The target was a bacterial cytoplasmic protein.

Target sequence: MDPTLIKAAINQVMPFGKYAGRRLFHLPEPYLVWFHKQGFPESKLGEQLALMYEIKLNGLESVVEPLLDDD

Starting antibody Fv, numbered sequentially along each chain: VH: QVQLVQSGAEVKKPGASVKVSCKASGYTFFNYLINWMRQAPGQGLEWMGWIDNDEGDTTYADKFQGRVTFTLDTSISTAYMELSRLRSDDTAVYYCARDDFGAYGILEYWGQGTLVTVSS VL: DVVMTQSPLSLPVTLGQPASISCRSSQSFLNPNVPTPLHWYLQKPGQSPQLLIYLVSNRFSGVPDRFSGSGSGTDFTLKISRVEAEDVGVYYCMQLLQPTSTFGQGTKLEIK

This is the structural model for those sequences.
């Protein structure tokens, strides 16, 4: 997986909904599971949510966490 | 059948606190959130906040920040809303509603409402 | 916070005639990545609110097809093609664009 795409995804800010304003890295797993069941949006954001879902599914959070931007 | 059953009506004096319960049945409690709303007599609906069952995260409307606390007791599938330092303008019917973890905030199931009256 | 402004606030309607309720948002919901989180509820006299329309235009199960929703960006509309006596109540739009949800002020529909 391209590290540039991973870095962009985990730092993307959720633009809407109950977790708007959070970086995708910090979204609750059940929220990402819900998108997986409903289908991810057909968009760049949707691809980034799907990537974050895969990161959580595979327990890779600690591996990608160093790529988070400073707050 | 999804049901949200709220505790009974309450009468409180100014300065007191009230704790309203919302008991859920008919679904897997862990998979959903609870939103809280209120409606003063003759007024519109007012959103108070939500609590998730992932880590018990809460979001409160700014108006209630510092006076409201949401909690869960998952062992009995019950959500609670506690409002402190009550004033007469807190007199309202309080509602809970189930929210899925989804992005869309669709409140399909509502409790029957709990009247809280604050008077001297 | 996102402010939702409904008009009219009072809507007297003759039975069988159409009705239209407007809901305007202080922030745009134009986001090509996601469905718009704008919903409509009806509160009939003495009842809890009930879901009518979700995500702008989807009728909830059991809602008659005389109800329709539309809009985008900041402007949203609920229409009733032919008002019936059972449609009396207060209609609310609701949004979840930000972590905090907000309702419109409500539109009281009544038969004149």
């Amino acid at each position: 997986m391209d590290p540039t795409l991973i870095k962009a995804a985990i730092n993307q800010v959720m633009p809407f909904g109950k977790y708007a304003g959070r970086r995708l890295f910090h979204l609750p797993e059940p929220y990402l599971v819900w998108f997986h069941k409903q289908g991810f949006p057909e968009s760049k954001l949707g691809e980034q949510l799907a990537l974050m879902y895969e990161i959580k599914l595979n327990g890779l959070e600690s591996v990608v966490e160093p790529l988070l931007d400073d707050d | 059948q999804v049901q949200l059953v709220q505790s009974g009506a309450e009468v409180k004096k100014p300065g007191a606190s009230v704790k309203v319960s919302c008991k859920a049945s008919g679904y897997t409690f862990f998979n959903y959130l609870i939103n809280w709303m209120r409606q003063a007599p003759g007024q519109g609906l007012e959103w108070m906040g939500w609590i998730d069952n992932d880590e018990g995260d809460t979001t409160y409307a700014d108006k209630f920040q510092g006076r409201v606390t949401f909690t869960l007791d998952t062992s009995i599938s019950t959500a609670y809303m506690e409002l402190s330092r009550l004033r007469s303008d807190d007199t309202a019917v309080y509602y809970c509603a189930r929210d899925d973890f989804g992005a869309y905030g669709i409140l399909e199931y509502w409790g029957q409402g709990t009247l809280v009256t604050v008077s001297s | 916070d996102v402010v939702m402004t409904q008009s009219p606030l009072s809507l007297p309607v003759t039975l069988g005639q159409p009705a239209s309720i407007s809901c305007r948002s202080s922030q745009s919901f134009l986001n090509p990545n996601v469905p718009t989180p704008l919903h409509w509820y009806l509160q009939k006299p003495g009842q809890s609110p009930q879901l009518l329309i979700y995500l702008v235009s989807n009728r909830f199960s059991g809602v008659p097809d005389r109800f329709s929703g539309s809009g985008s960006g900041t402007d949203f509309t609920l229409k009733i093609s032919r008002v019936e006596a059972e449609d009396v109540g207060v209609y609310y739009c609701m949004q979840l664009l930000q972590p905090t949800s907000t309702f419109g002020q409500g539109t009281k529909l009544e038969i004149k």

All structures and binding outcomes described here were computed, and none is an experimental measurement.

Heavy-chain F101T and Y104W, together with light-chain Q98R, gave a variant predicted to bind more weakly than the starting design, which remained the template. Heavy-chain F101 had rested against target P30 and Y31, and heavy-chain Y104 against target W34, while light-chain Q98 only grazed the target. The variant could not be placed reliably. Threonine may have been too small and polar to replace the phenyl ring, although the edits were not separated.

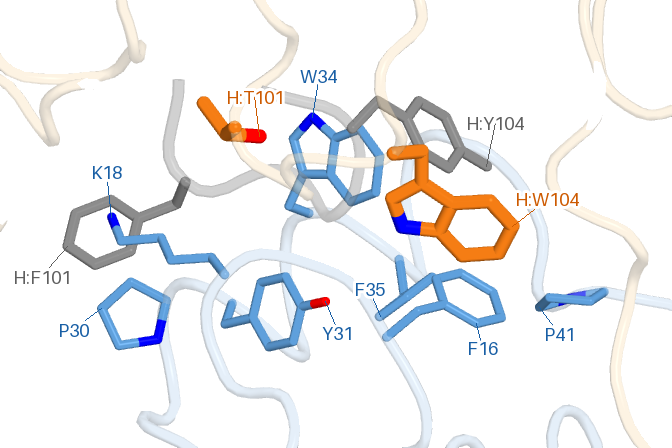
Heavy-chain Y104W and F101T near target P30, Y31 and W34, with old side chains gray, new ones orange and target residues blue. Only one of the repeated predictions is pictured each time, with dashes for its possible hydrogen bonds; the description keeps to bonds found in a majority of the models.

Heavy-chain F101L, made alone, was disfavored by the calculation. No dependable pose emerged, but since leucine is also hydrophobic, the result suggested that target P30 and Y31 preferred the broad, flat face of an aromatic ring.

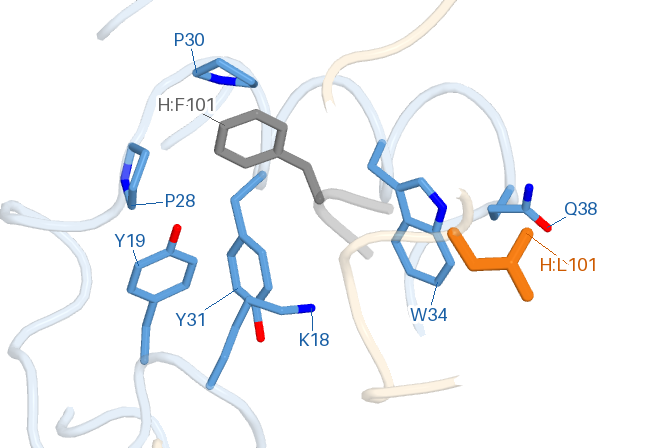
Heavy-chain F101L, laid onto the template's pose, near target P28, P30 and Y31.

Pairing heavy-chain F101V with A103Y led to weaker predicted binding. The small heavy-chain A103 had nestled among target F16, Y31, W34 and F35. The new arrangement was uncertain, but tyrosine may have crowded this aromatic cluster while valine gave up the ring at heavy-chain position 101.

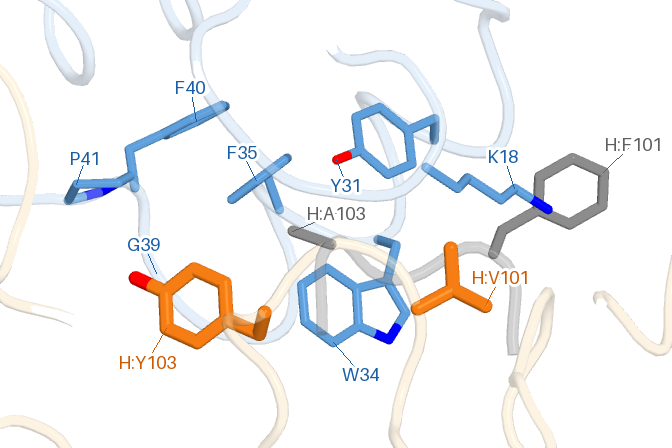
Heavy-chain A103Y and F101V near target Y31, W34 and F35.

A variant carrying heavy-chain W50F, G102W and A103D was predicted to bind far more weakly. Heavy-chain W50 had lain against target K18 and Y19, and the heavy-chain G102 backbone had hydrogen-bonded to that lysine. With no trustworthy pose, added bulk at the glycine and a charge among the target's aromatic rings were only plausible explanations.

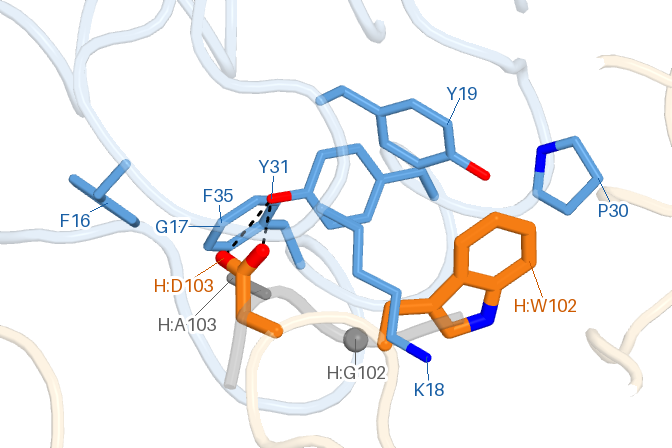
Heavy-chain A103D and G102W near target F16, K18, Y31 and F35.

The calculation strongly disfavored heavy-chain L33W, D100W and F101M together. Heavy-chain L33 had touched target K18, and heavy-chain D100 had hydrogen-bonded to target K18 and W34. The new contacts could not be established; two bulky tryptophans may have obstructed the lysine's approach, compounding the loss of the phenyl ring.

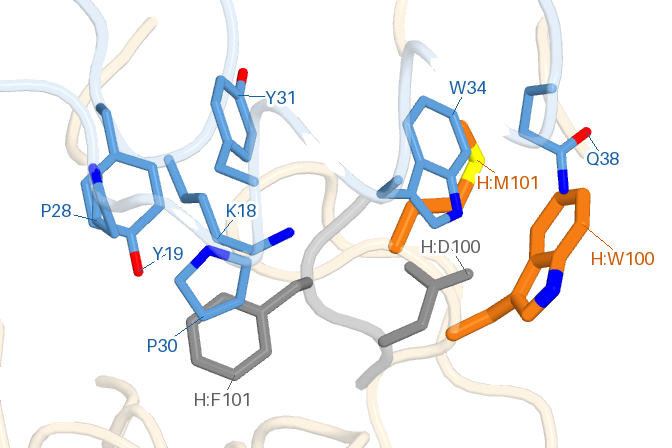
Heavy-chain F101M and D100W, laid onto the template's pose, near target K18, Y31 and W34.

With heavy-chain G102A and light-chain N31D, the antibody was predicted to bind more weakly. Light-chain N31 had only brushed target P15 and F16. Even a methyl group might have disturbed the heavy-chain G102 backbone where it met target K18, but the pose was unreliable and the added charge could also have mattered.

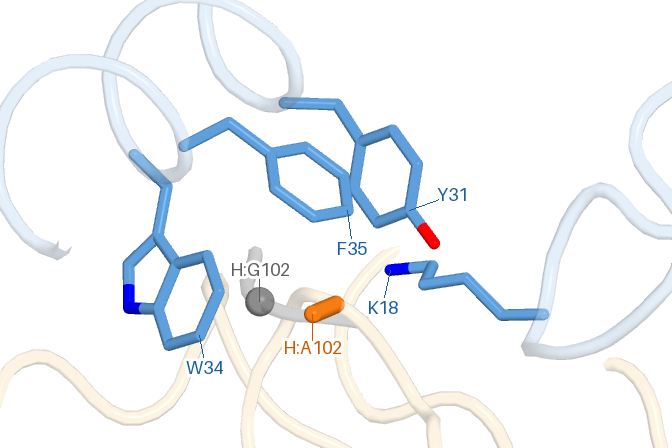
Heavy-chain G102A near target K18, Y31, W34 and F35.

Light-chain Q98G was predicted to bind more tightly, and this variant became the template. The glutamine had made glancing contact with target G17 and A20, and glycine did likewise with target G17 and K18. Elsewhere, light-chain P99 gained contact with target K18, and heavy-chain F101 with target P28. Removing the side chain probably let CDR-L3 settle closer to the target loop.

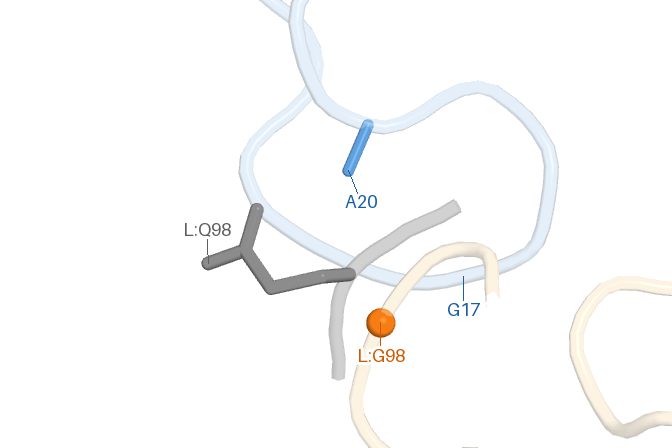
Light-chain Q98G near target G17 and A20.

Heavy-chain F30E left predicted binding essentially unchanged and was not retained. The phenylalanine had leaned on target P30, whereas glutamate found no lasting partner, suggesting that this CDR-H1 contact was dispensable.

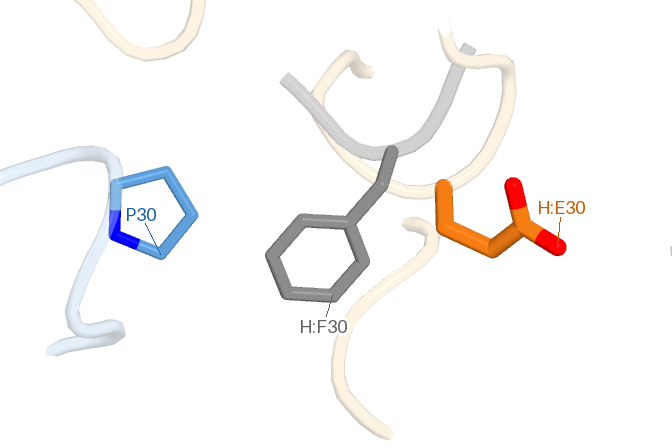
Heavy-chain F30E near target P30.

Heavy-chain W50E combined with D57E was strongly disfavored by the calculation. Heavy-chain W50 had covered target K18 and Y19, and heavy-chain D57 had formed a salt bridge with target R22. No convincing pose was found. Exchanging a large ring for a carboxylate seemed a likelier cause than lengthening an already acidic side chain, though neither was tested alone.

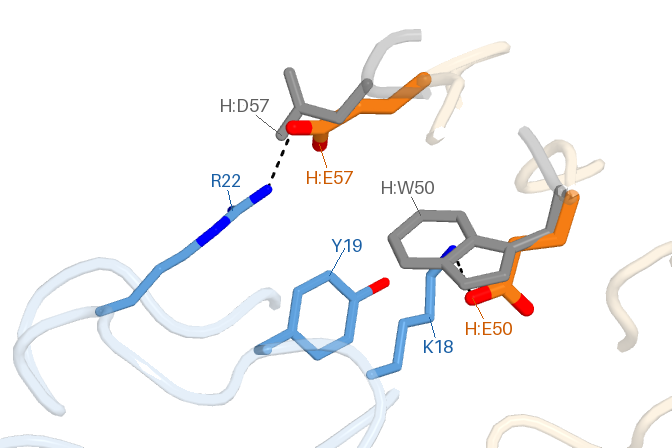
Heavy-chain W50E and D57E near target K18, Y19 and R22.

Heavy-chain E55D with light-chain L97S was favored by the calculation, and both edits were carried forward. The leucine had skimmed target F16 and G17; neither new residue made a persistent contact, but the pose shifted. Heavy-chain D52 traded its hydrogen bond to target Y19 for a salt bridge with target K18, whose backbone now bonded to that of heavy-chain G102. Heavy-chain F101 reached target W34, while heavy-chain W50 and D54 left target Y19 and P28, respectively. The benefit appeared indirect, perhaps arising from better pairing of the lysine's charge.

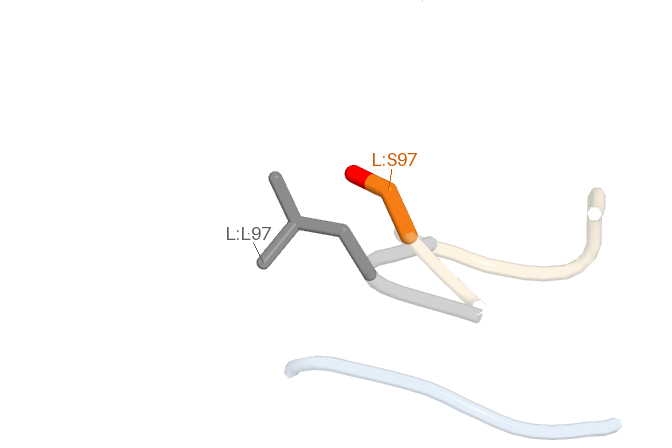
Light-chain L97S, with the old binder laid onto the new pose and no target residue close enough to draw.

Introducing heavy-chain D54N and G102P made predicted binding much weaker. Heavy-chain D54 no longer had a steady partner, whereas the heavy-chain G102 backbone hydrogen-bonded to target K18 and Y31. Proline lacks an amide hydrogen and restricts backbone shape, so it probably disrupted this arrangement, although no reliable pose showed it.

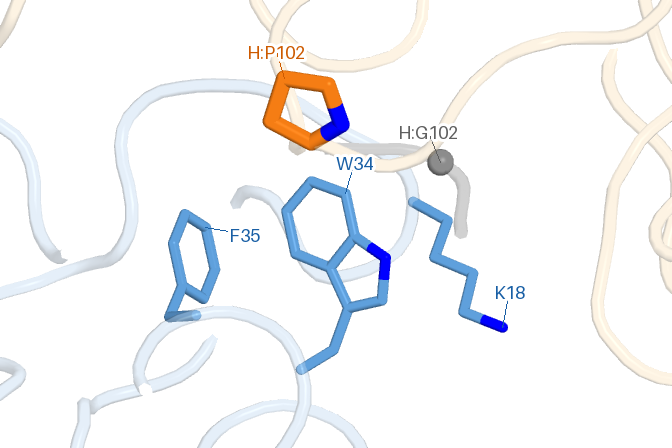
Heavy-chain G102P, laid onto the template's pose, near target K18, W34 and F35.

The variant with heavy-chain D52I and D100Q plus light-chain V34L was predicted to bind far more weakly. Isoleucine still touched target K18 but could not form the salt bridge. Glutamine preserved the packing against target W34, and leucine that against target P15 and L45. Light-chain N33 also lost a backbone hydrogen bond to target K44, and light-chain P37 its contact with target F16. New contacts from heavy-chain N31 and A103 did not compensate. The missing charge pair was a likely contributor, but was not isolated.

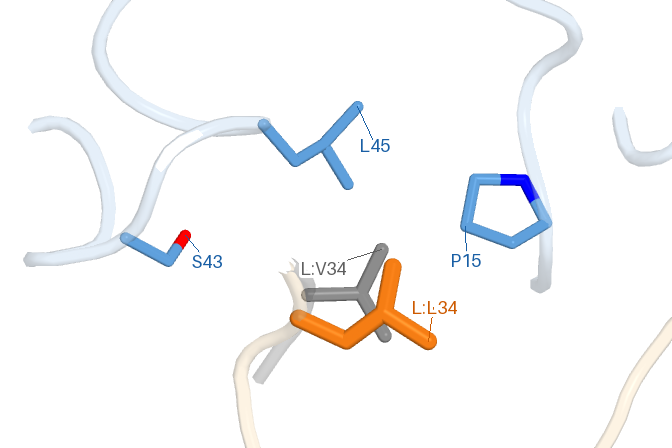
Light-chain V34L near target P15, S43 and L45.

The calculation favored heavy-chain N31D with light-chain T36S and V56A, and all three entered the template. None of these positions contacted the target consistently, before or after. Heavy-chain A103 gained packing against target Y31, but it had also done so in the preceding variant, so the contacts did not explain the result.

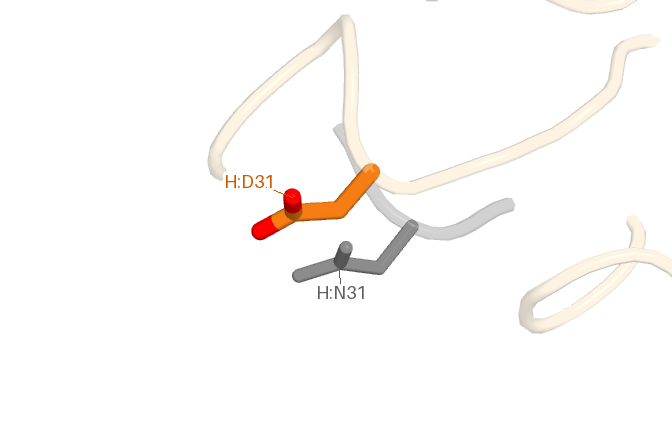
Heavy-chain N31D, with no target residue close enough to draw.

Light-chain P35G and P99V gave tighter predicted binding and were both kept. Light-chain P35 had sat against target S43, while its replacement lightly touched target F16. The valine retained faint contacts with target G17 and A20 and added one with target K18. A more flexible CDR-L1 may have helped, but such marginal contacts left the cause unclear.

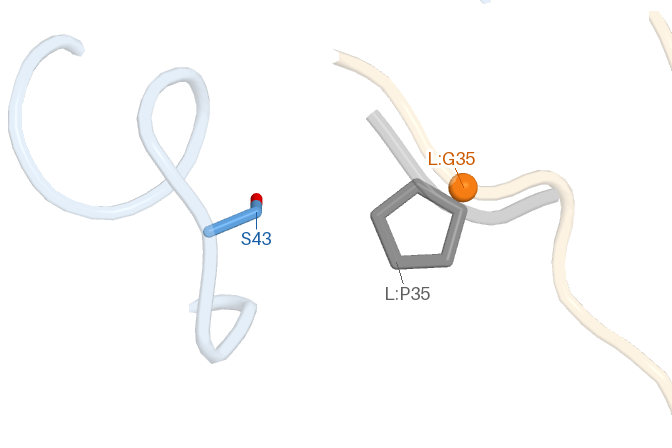
Light-chain P35G near target S43.

Light-chain G98L was strongly disfavored by the calculation. In the template, this glycine had come to form backbone hydrogen bonds with target P15 and G17. The leucine variant could not be positioned with confidence. Together with the earlier preference for glycine over glutamine, this suggested that the close backbone approach left little room for a side chain.

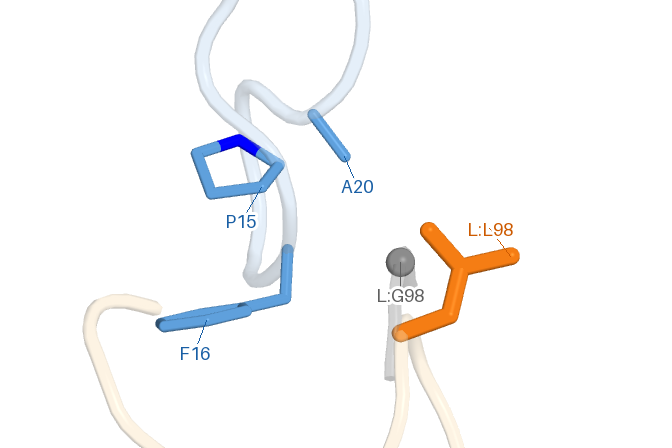
Light-chain G98L near target P15, F16 and A20.

A variant combining heavy-chain I106L with the light-chain reversion G35P was predicted to bind more weakly. Heavy-chain position 106 had no stable target contact with either residue. The restored proline met target F16 and P41, and neighboring light-chain N33 and V34 gained contacts. However, the hydrogen bonds from heavy-chain Y104 to the target G39 backbone and from light-chain G98 to target P15 were lost, which may have outweighed the added packing.

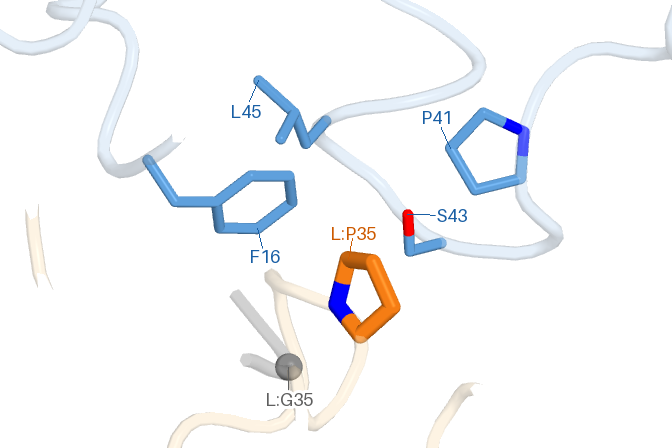
Light-chain G35P near target F16, P41, S43 and L45.

The best design therefore carried heavy-chain N31D and E55D with light-chain P35G, T36S, V56A, L97S, Q98G and P99V. It was predicted to bind far more tightly than the start, through a confidently modelled interface.

Final sequence: VH: QVQLVQSGAEVKKPGASVKVSCKASGYTFFDYLINWMRQAPGQGLEWMGWIDNDDGDTTYADKFQGRVTFTLDTSISTAYMELSRLRSDDTAVYYCARDDFGAYGILEYWGQGTLVTVSS VL: DVVMTQSPLSLPVTLGQPASISCRSSQSFLNPNVGSPLHWYLQKPGQSPQLLIYLASNRFSGVPDRFSGSGSGTDFTLKISRVEAEDVGVYYCMQLSGVTSTFGQGTKLEIK

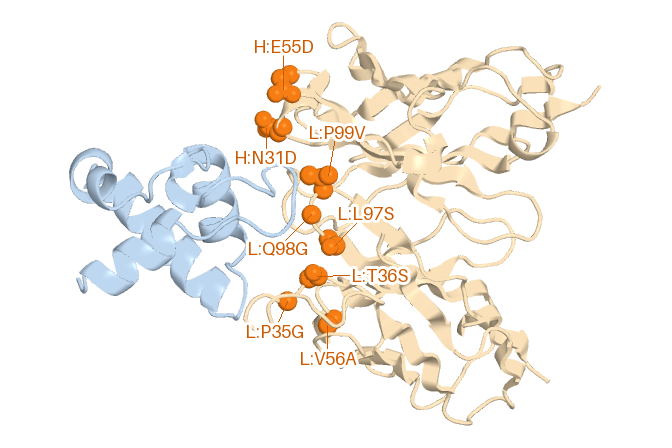
The final complex, with the target pale blue, the binder pale orange and side chains that differ from the start as orange spheres.

Overall, the predictions favored a CDR-H3 that fitted the target's aromatic surface around Y31, W34 and F35, with rings at heavy-chain 101 and 104, glycine at 102 for backbone hydrogen bonding, and a small side chain at 103. They also favored surrounding target K18 with an acid at heavy-chain 52 and hydrophobic residues at heavy-chain 33 and 50. Glycine at light-chain 98 suited the backbone of target P15 and G17, while light-chain V34, P37 and L96 supplied nonpolar packing against target P15 and F16. Among these preferences, only heavy-chain F101 and light-chain G98 were supported by single edits. The calculation disfavored variants that replaced either of those residues, put bulk, proline or charge at heavy-chain 102 or 103, or removed the ring or the acid beside target K18.